The target is a DUF493 domain-containing protein from Ignavibacteriota, possibly a single domain of it. The binding site consists mostly of strands and adjoining loops, and the binder is a helical miniprotein of 66 residues.

Target sequence: MIIGEGNKKPNIEYPCKWTFKVIGNDLEKMIAAMEEVSTGFDYEITSSNISKKGNYFSMNLIVLLNSDTERISIYNLLSERPCIKYIL

Starting binder: NKEALEKAIMIKIKEKFFYLVAKGKSVEEVKKEMKAYIGSYAVYSDIFNEDFQDFIINVFFDMLNQ

Modelled complex:
Amino acid sequence: MIIGEGNKKPNIEYPCKWTFKVIGNDLEKMIAAMEEVSTGFDYEITSSNISKKGNYFSMNLIVLLNSDTERISIYNLLSERPCIKYIL
Amino acid sequence: NKEALEKAIMIKIKEKFFYLVAKGKSVEEVKKEMKAYIGSYAVYSDIFNEDFQDFIINVFFDMLNQ
Repeated sequence: MIIGEGNKKPNIEYPCKWTFKVIGNDLEKMIAAMEEVSTGFDYEITSSNISKKGNYFSMNLIVLLNSDTERISIYNLLSERPCIKYIL
Repeated sequence: NKEALEKAIMIKIKEKFFYLVAKGKSVEEVKKEMKAYIGSYAVYSDIFNEDFQDFIINVFFDMLNQ
């Protein structure tokens, strides 16, 4: 997990589509986690990369956000899931 | 703990990648330097092996081109 990007005041104008790029080791659990965290939002989940040996997956969670509060809340909820190892 | 160390290293890896891109390095130069850089962390955690190196570098390039 990479912490700090949401804590410094980036110049983000809302509403906007924000992409959370997540890395983990269990695709099915990662998708379930992203769907649970995004309940009630306008979101899209896309796949990205799989490591050659199949040990790592990257996924994009694209969410229409209306505020920093929403962005930080989703970030924190994602980071609490064991299946999500890093958020880039 | 080990997970916290790995996450701190990931922050440095991401910063290094975007630094090299900002310096105007070619795709091949960035790949070469990043593999060496990430590989230098293998003494701290075996997650930073060659499979992860190739994987994470591709992920970072996708972030640039998406």

All structures and effects on binding described here are computed estimates, untested by experiment.

The binder's third helix makes most of the contacts, with help from its first helix and a loop. Each mutant is built on and compared with the reference, the best design so far, which is initially the starting binder.

The first mutant swaps Asp62 to Phe in the third helix, where the aspartate hydrogen-bonds to target Asn49. With this swap, predicted binding appears diminished. The ring rests against that asparagine, probably a poor exchange for the hydrogen bond.

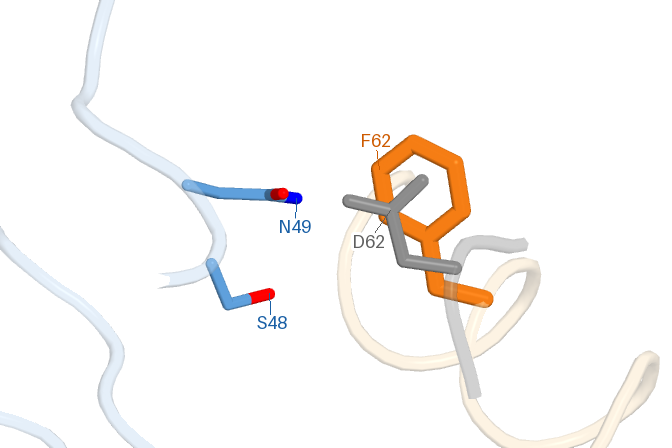
Asp62 to Phe, with the old side chain gray, the new one orange, and target Ser48 and Asn49 blue. These views use one predicted model apiece and draw its polar contacts as dashes; only those that persist from model to model count as bonds in the text.

Ala22 to Gly alters a first-helix residue with no lasting target contact. This binder is predicted to be comparable to the reference, which stays. Glycine makes no contact either, so the methyl group seems dispensable.

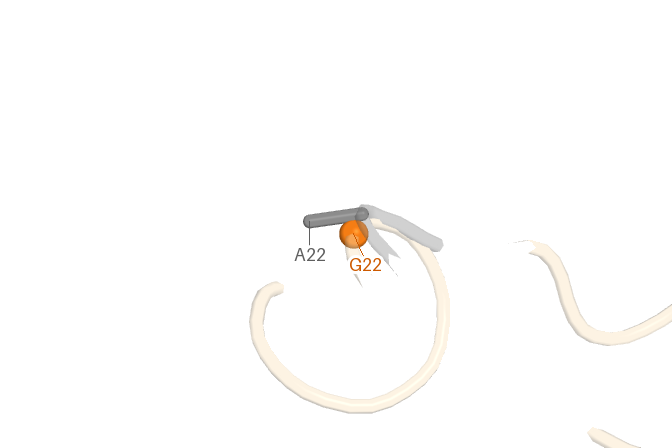
Ala22 to Gly, with no target residue near enough to draw.

Phe55 to Lys replaces a third-helix ring lying against target Ile23, Asn49, Ile50, Ser51, Tyr56, Phe57 and Ser58. The prediction is greatly weakened binding. No reliable bound arrangement emerges, plausibly because burying a charge in this pocket is costly.

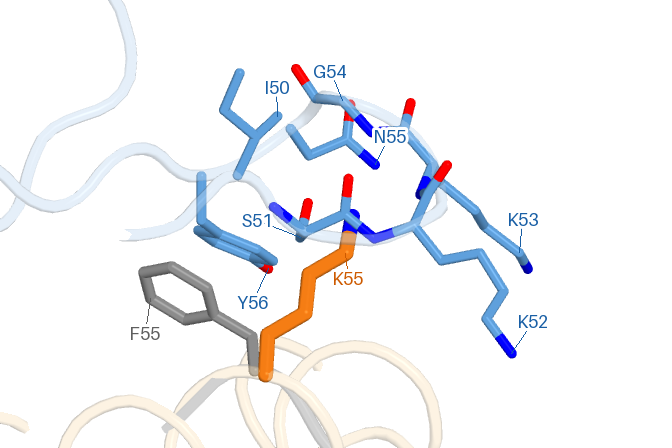
Phe55 to Lys, laid onto the reference pose, beside target Ile50 through Tyr56.

Phe52 to Val and Phe55 to Tyr together change two third-helix rings, one touching target Tyr56 and the other filling the pocket. In their presence, modelled binding appears sharply diminished. The binder's placement becomes uncertain, and either lost bulk at 52 or the added hydroxyl at 55 could be responsible.

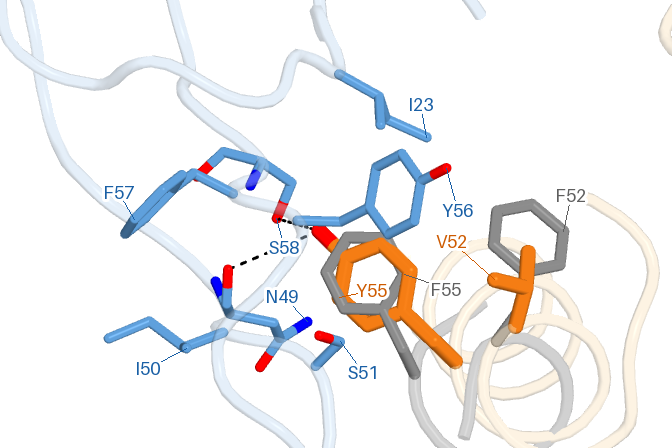
Phe52 to Val and Phe55 to Tyr, with target residues including Ile23, Asn49 and Tyr56.

Ile47 to Val shortens a binder loop residue that leans on target Tyr56 and Tyr86. This binder is a stronger predicted hit and becomes the reference. Valine only grazes the two tyrosines, so the contacts do not readily explain the gain.

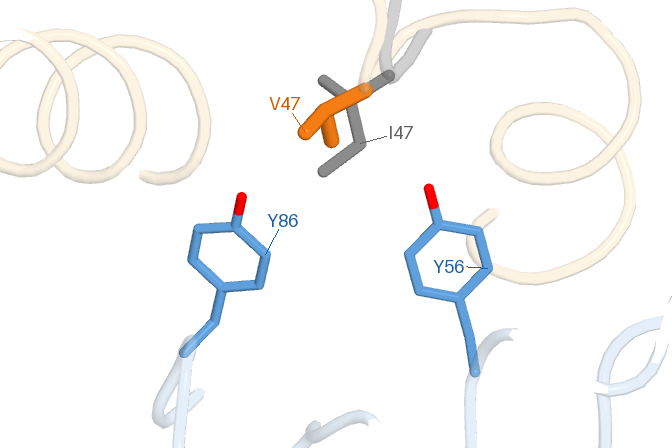
Ile47 to Val beside target Tyr56 and Tyr86.

Glu6 to Phe changes a first-helix residue that just brushes target Tyr86. Computed binding is much weakened relative to the reference. The ring meets target Lys85 while binder Phe52 loses its contact with target Tyr86, suggesting that the added bulk disturbs nearby packing.

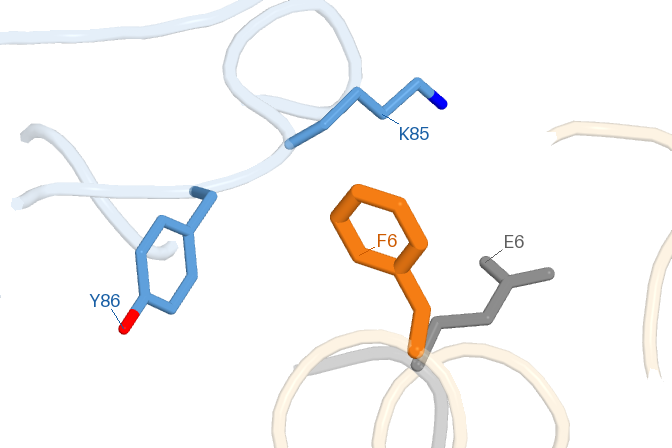
Glu6 to Phe near target Lys85 and Tyr86.

Glu6 to Leu revisits that spot near target Tyr86, paired with Phe60 to Trp in the third helix, where the phenylalanine rests on target Leu88. With both swaps, predicted binding appears greatly diminished. Leu6 and Trp60 only skim those partners, although binder Val47, Asn49 and Asp51 gain contacts with target Tyr56. Tryptophan may fit poorly, but neither swap is isolated.

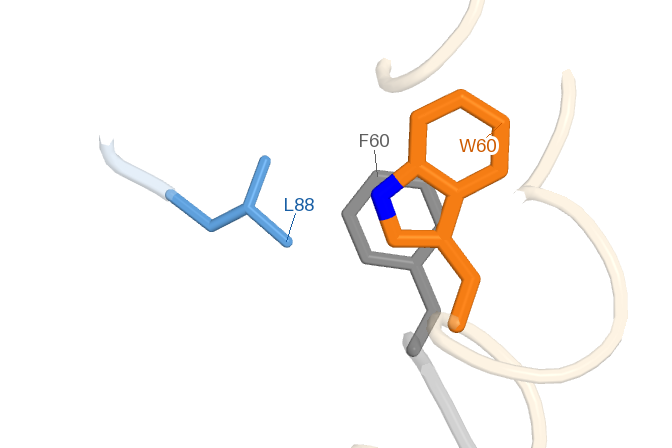
Phe60 to Trp beside target Leu88.

Phe55 to Gly removes the side chain from the pocket around target Ile23 and Tyr56. This binder is a weaker predicted hit than the reference. Glycine keeps no stable contact, but binder Ile56 now reaches target Ile23, perhaps partly compensating for the vacancy.

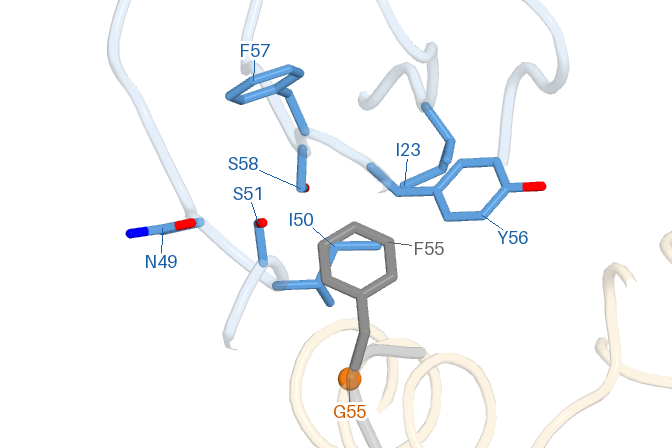
Phe55 to Gly among target residues including Ile23, Tyr56 and Ser58.

Phe55 to Leu puts a smaller hydrophobic group in the same pocket. The prediction is weakened binding. Leucine retains target Asn49, Ile50, Ser51 and Tyr56 but misses Ile23, Phe57 and Ser58. Incomplete filling probably outweighs the contacts gained by binder Val47 and Asp51.

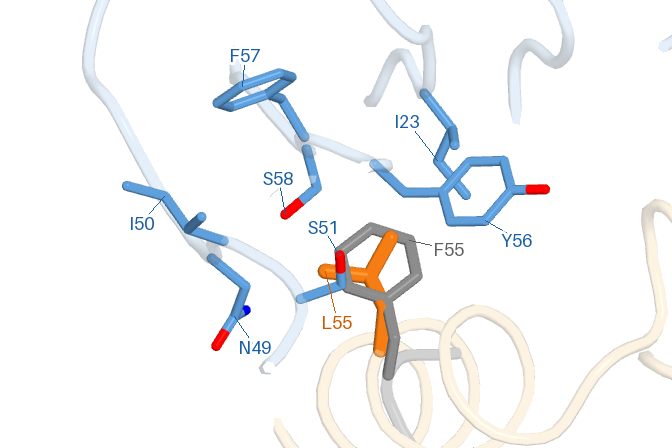
Phe55 to Leu with target Ile23, Asn49 through Ser51, and Tyr56 through Ser58.

Phe55 to Trp offers that pocket a larger ring. With this swap, modelled binding appears severely diminished. Tryptophan keeps the pocket contacts and hydrogen-bonds to target Asn49. However, binder Asp51 trades its hydrogen bonds to target Ser51 and the backbone of Lys52 and Lys53 for a salt bridge to Lys53. The extra bulk may push the helix out of alignment with this target loop.

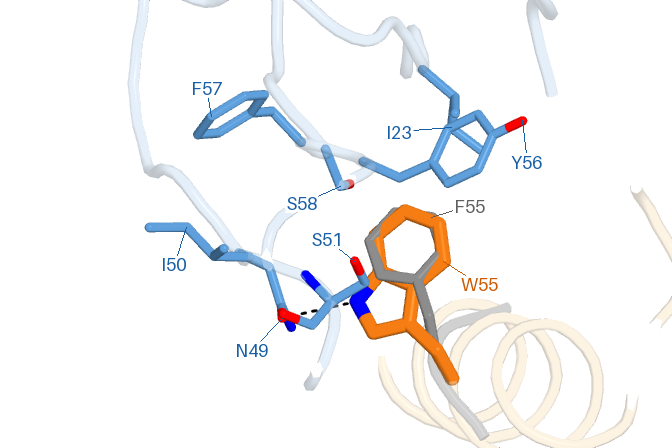
Phe55 to Trp among target residues including Asn49, Ser51 and Tyr56.

Lys7 to Trp replaces a first-helix side chain lying along target Tyr86. The resulting binder is expected to be a weaker hit. Tryptophan makes only glancing contact with target Tyr75, Tyr86 and Ile87, and may settle less easily than flexible lysine.

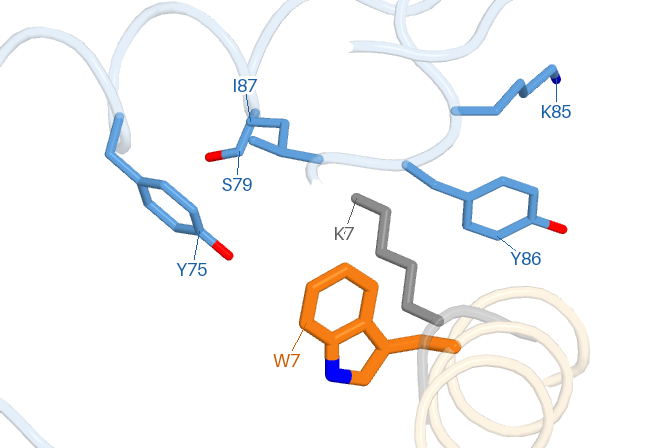
Lys7 to Trp near target Tyr75, Ser79, Lys85, Tyr86 and Ile87.

Phe52 to Lys introduces a charge where the reference ring touches target Tyr56 and Tyr86. Computed binding is greatly weakened. Lysine keeps only Tyr56, and binder Asp51 loses its hydrogen bonds to the target loop, despite added packing elsewhere. The positive charge may distract the neighbouring aspartate from its partners.

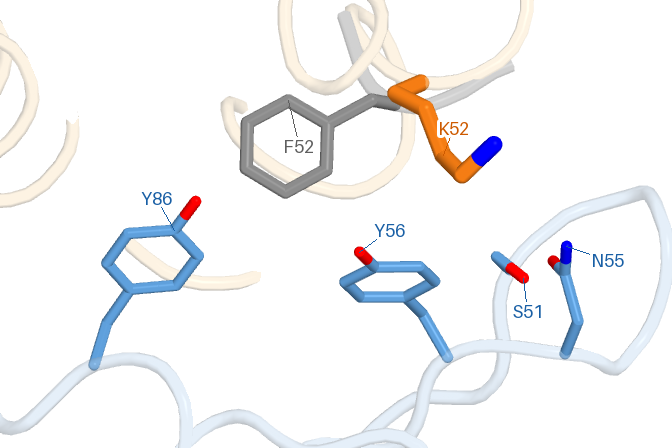
Phe52 to Lys with target Ser51, Asn55, Tyr56 and Tyr86.

Phe55 to Tyr returns to the pocket alongside Val59 to His, one helical turn away, where valine contacts target Lys21 and Asn49. In their presence, predicted binding appears sharply diminished. No dependable pose is found. Both mutants containing Tyr55 behave this way, which casts suspicion on its hydroxyl, though it is never tried alone.

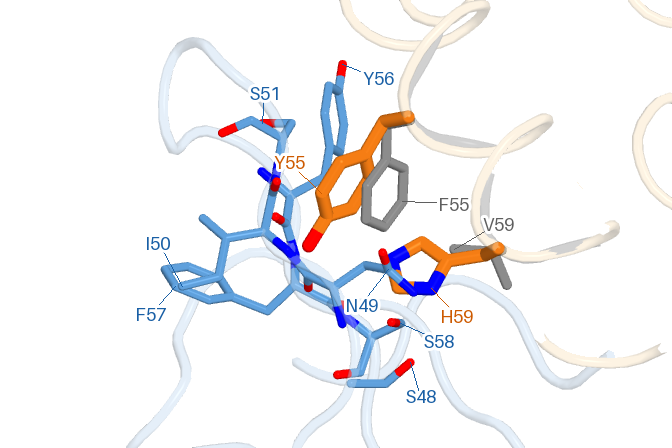
Phe55 to Tyr and Val59 to His, laid onto the reference pose, near target residues including Asn49 and Tyr56.

Asp51 to Glu lengthens the third-helix residue bonded to target Ser51, Lys52 and Lys53, while Phe60 to Ile trims the one on target Leu88. This binder is a comparable hit in the predictions and is not kept. Glutamate hydrogen-bonds to target Ser51, Asn55 and the backbone from Lys53 to Asn55, whereas isoleucine scarcely reaches Leu88. A gain and a loss may cancel, or both swaps may be neutral.

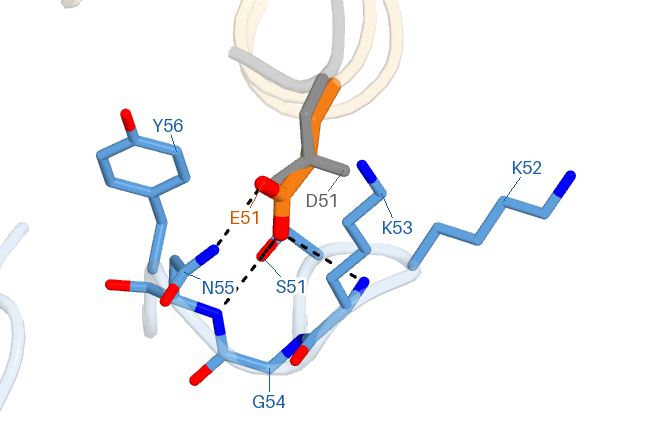
Asp51 to Glu beside target Ser51 through Tyr56.

Lys7 to Ile and Phe55 to Leu change the residues on target Tyr86 and in the pocket, respectively. The prediction is weakened binding. Ile7 meets target Met1 and Ile3, Leu55 misses target Ile23 and Ser58, and binder Phe60 loses target Leu88. Since Leu55 alone is also unfavorable, it may account for the decline.

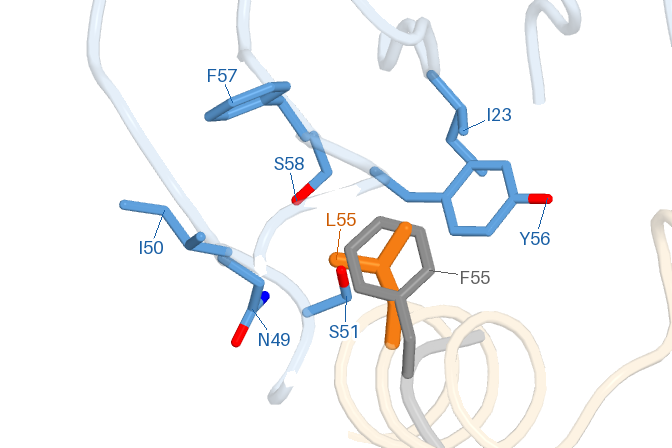
Phe55 to Leu among target residues including Ile23, Phe57 and Ser58.

Phe52 to Met exchanges the ring on target Tyr56 and Tyr86 for a flexible, nonpolar chain. With this swap, predicted binding appears enhanced, and the mutant becomes the reference. Methionine keeps Tyr56, and binder Met10 gains target Leu88. Its flexibility may let the helices settle without the charge that lysine brings.

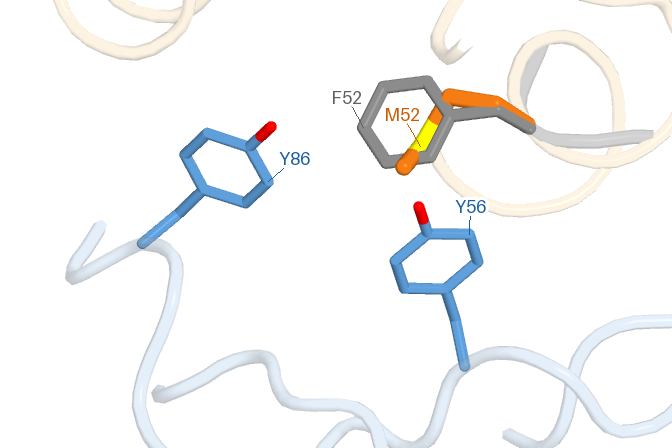
Phe52 to Met beside target Tyr56 and Tyr86.

Ala36 to Lys, in the binder's second helix, comes with Asn49 to Gln, in its loop. Neither original residue steadily touches the target. This binder is a stronger predicted hit and takes over as the reference. The new residues also lack steady contacts, but binder Asp51 gains a hydrogen bond to target Asn55 and packing against Tyr56. The benefit seems indirect and cannot be assigned to either swap.

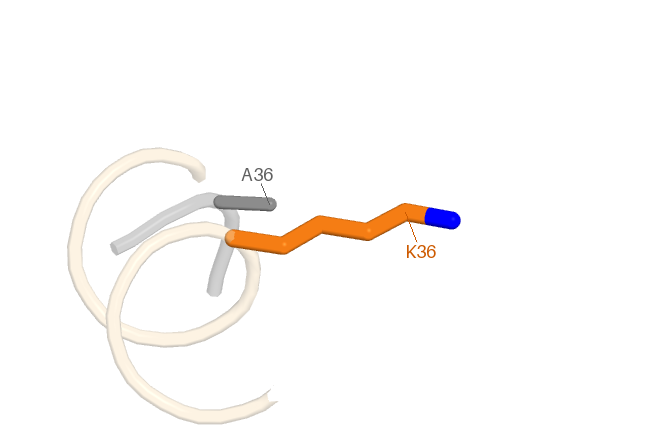
Ala36 to Lys, with no target residue close enough to show.

Met63 to Leu puts a branched side chain where the third helix meets target Lys21 and Leu88. Computed binding is greatly weakened. Leucine keeps both partners and binder Val59 gains packing, but binder Asp51 exchanges its hydrogen bonds to target Ser51, Lys52 and Lys53 for a salt bridge. Branching may shift the helix enough to disturb its other end.

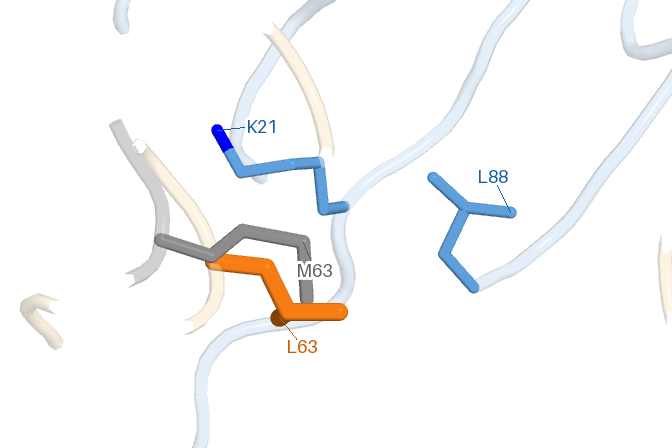
Met63 to Leu beside target Lys21 and Leu88.

The best design overall carries Ala36 to Lys, Ile47 to Val, Asn49 to Gln and Phe52 to Met, and is predicted to bind far better than the start.

Final binder: NKEALEKAIMIKIKEKFFYLVAKGKSVEEVKKEMKKYIGSYAVYSDVFQEDMQDFIINVFFDMLNQ

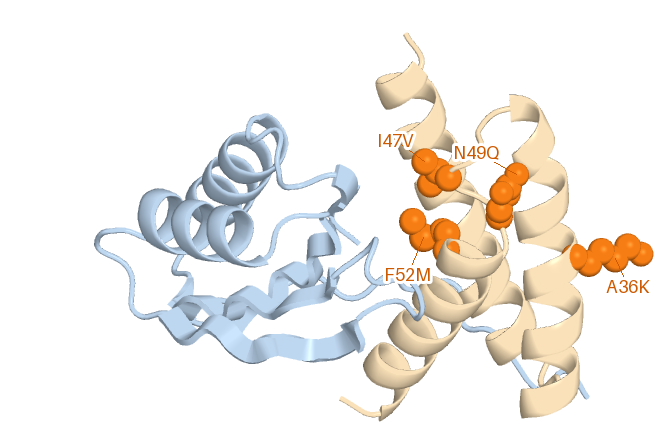
The final complex, with the target pale blue, the binder pale orange, and side chains that differ from the start as orange spheres.

Against this target, the predictions favor a helix that combines a well-fitted ring with hydrogen bonds to the loop. Binder position 55 prefers phenylalanine in the pocket around target Ile23 and Tyr56: smaller residues fare worse, and lysine or tryptophan much worse. Position 51 suits a carboxylate that bonds to target Ser51 and the nearby backbone. Several large predicted losses coincide with losing those bonds, even when a salt bridge replaces them.

Around this core, the predictions favor flexible, nonpolar methionine at binder positions 52 and 63, the smaller valine at 47, and a hydrogen-bonding aspartate at 62. They give no reason to replace binder Lys7, Val59 or Phe60, and they support Lys36 and Gln49 as a pair. They argue against aromatic bulk at 6, 7 or 62, positive charge at 52 or 55, and leucine at 63.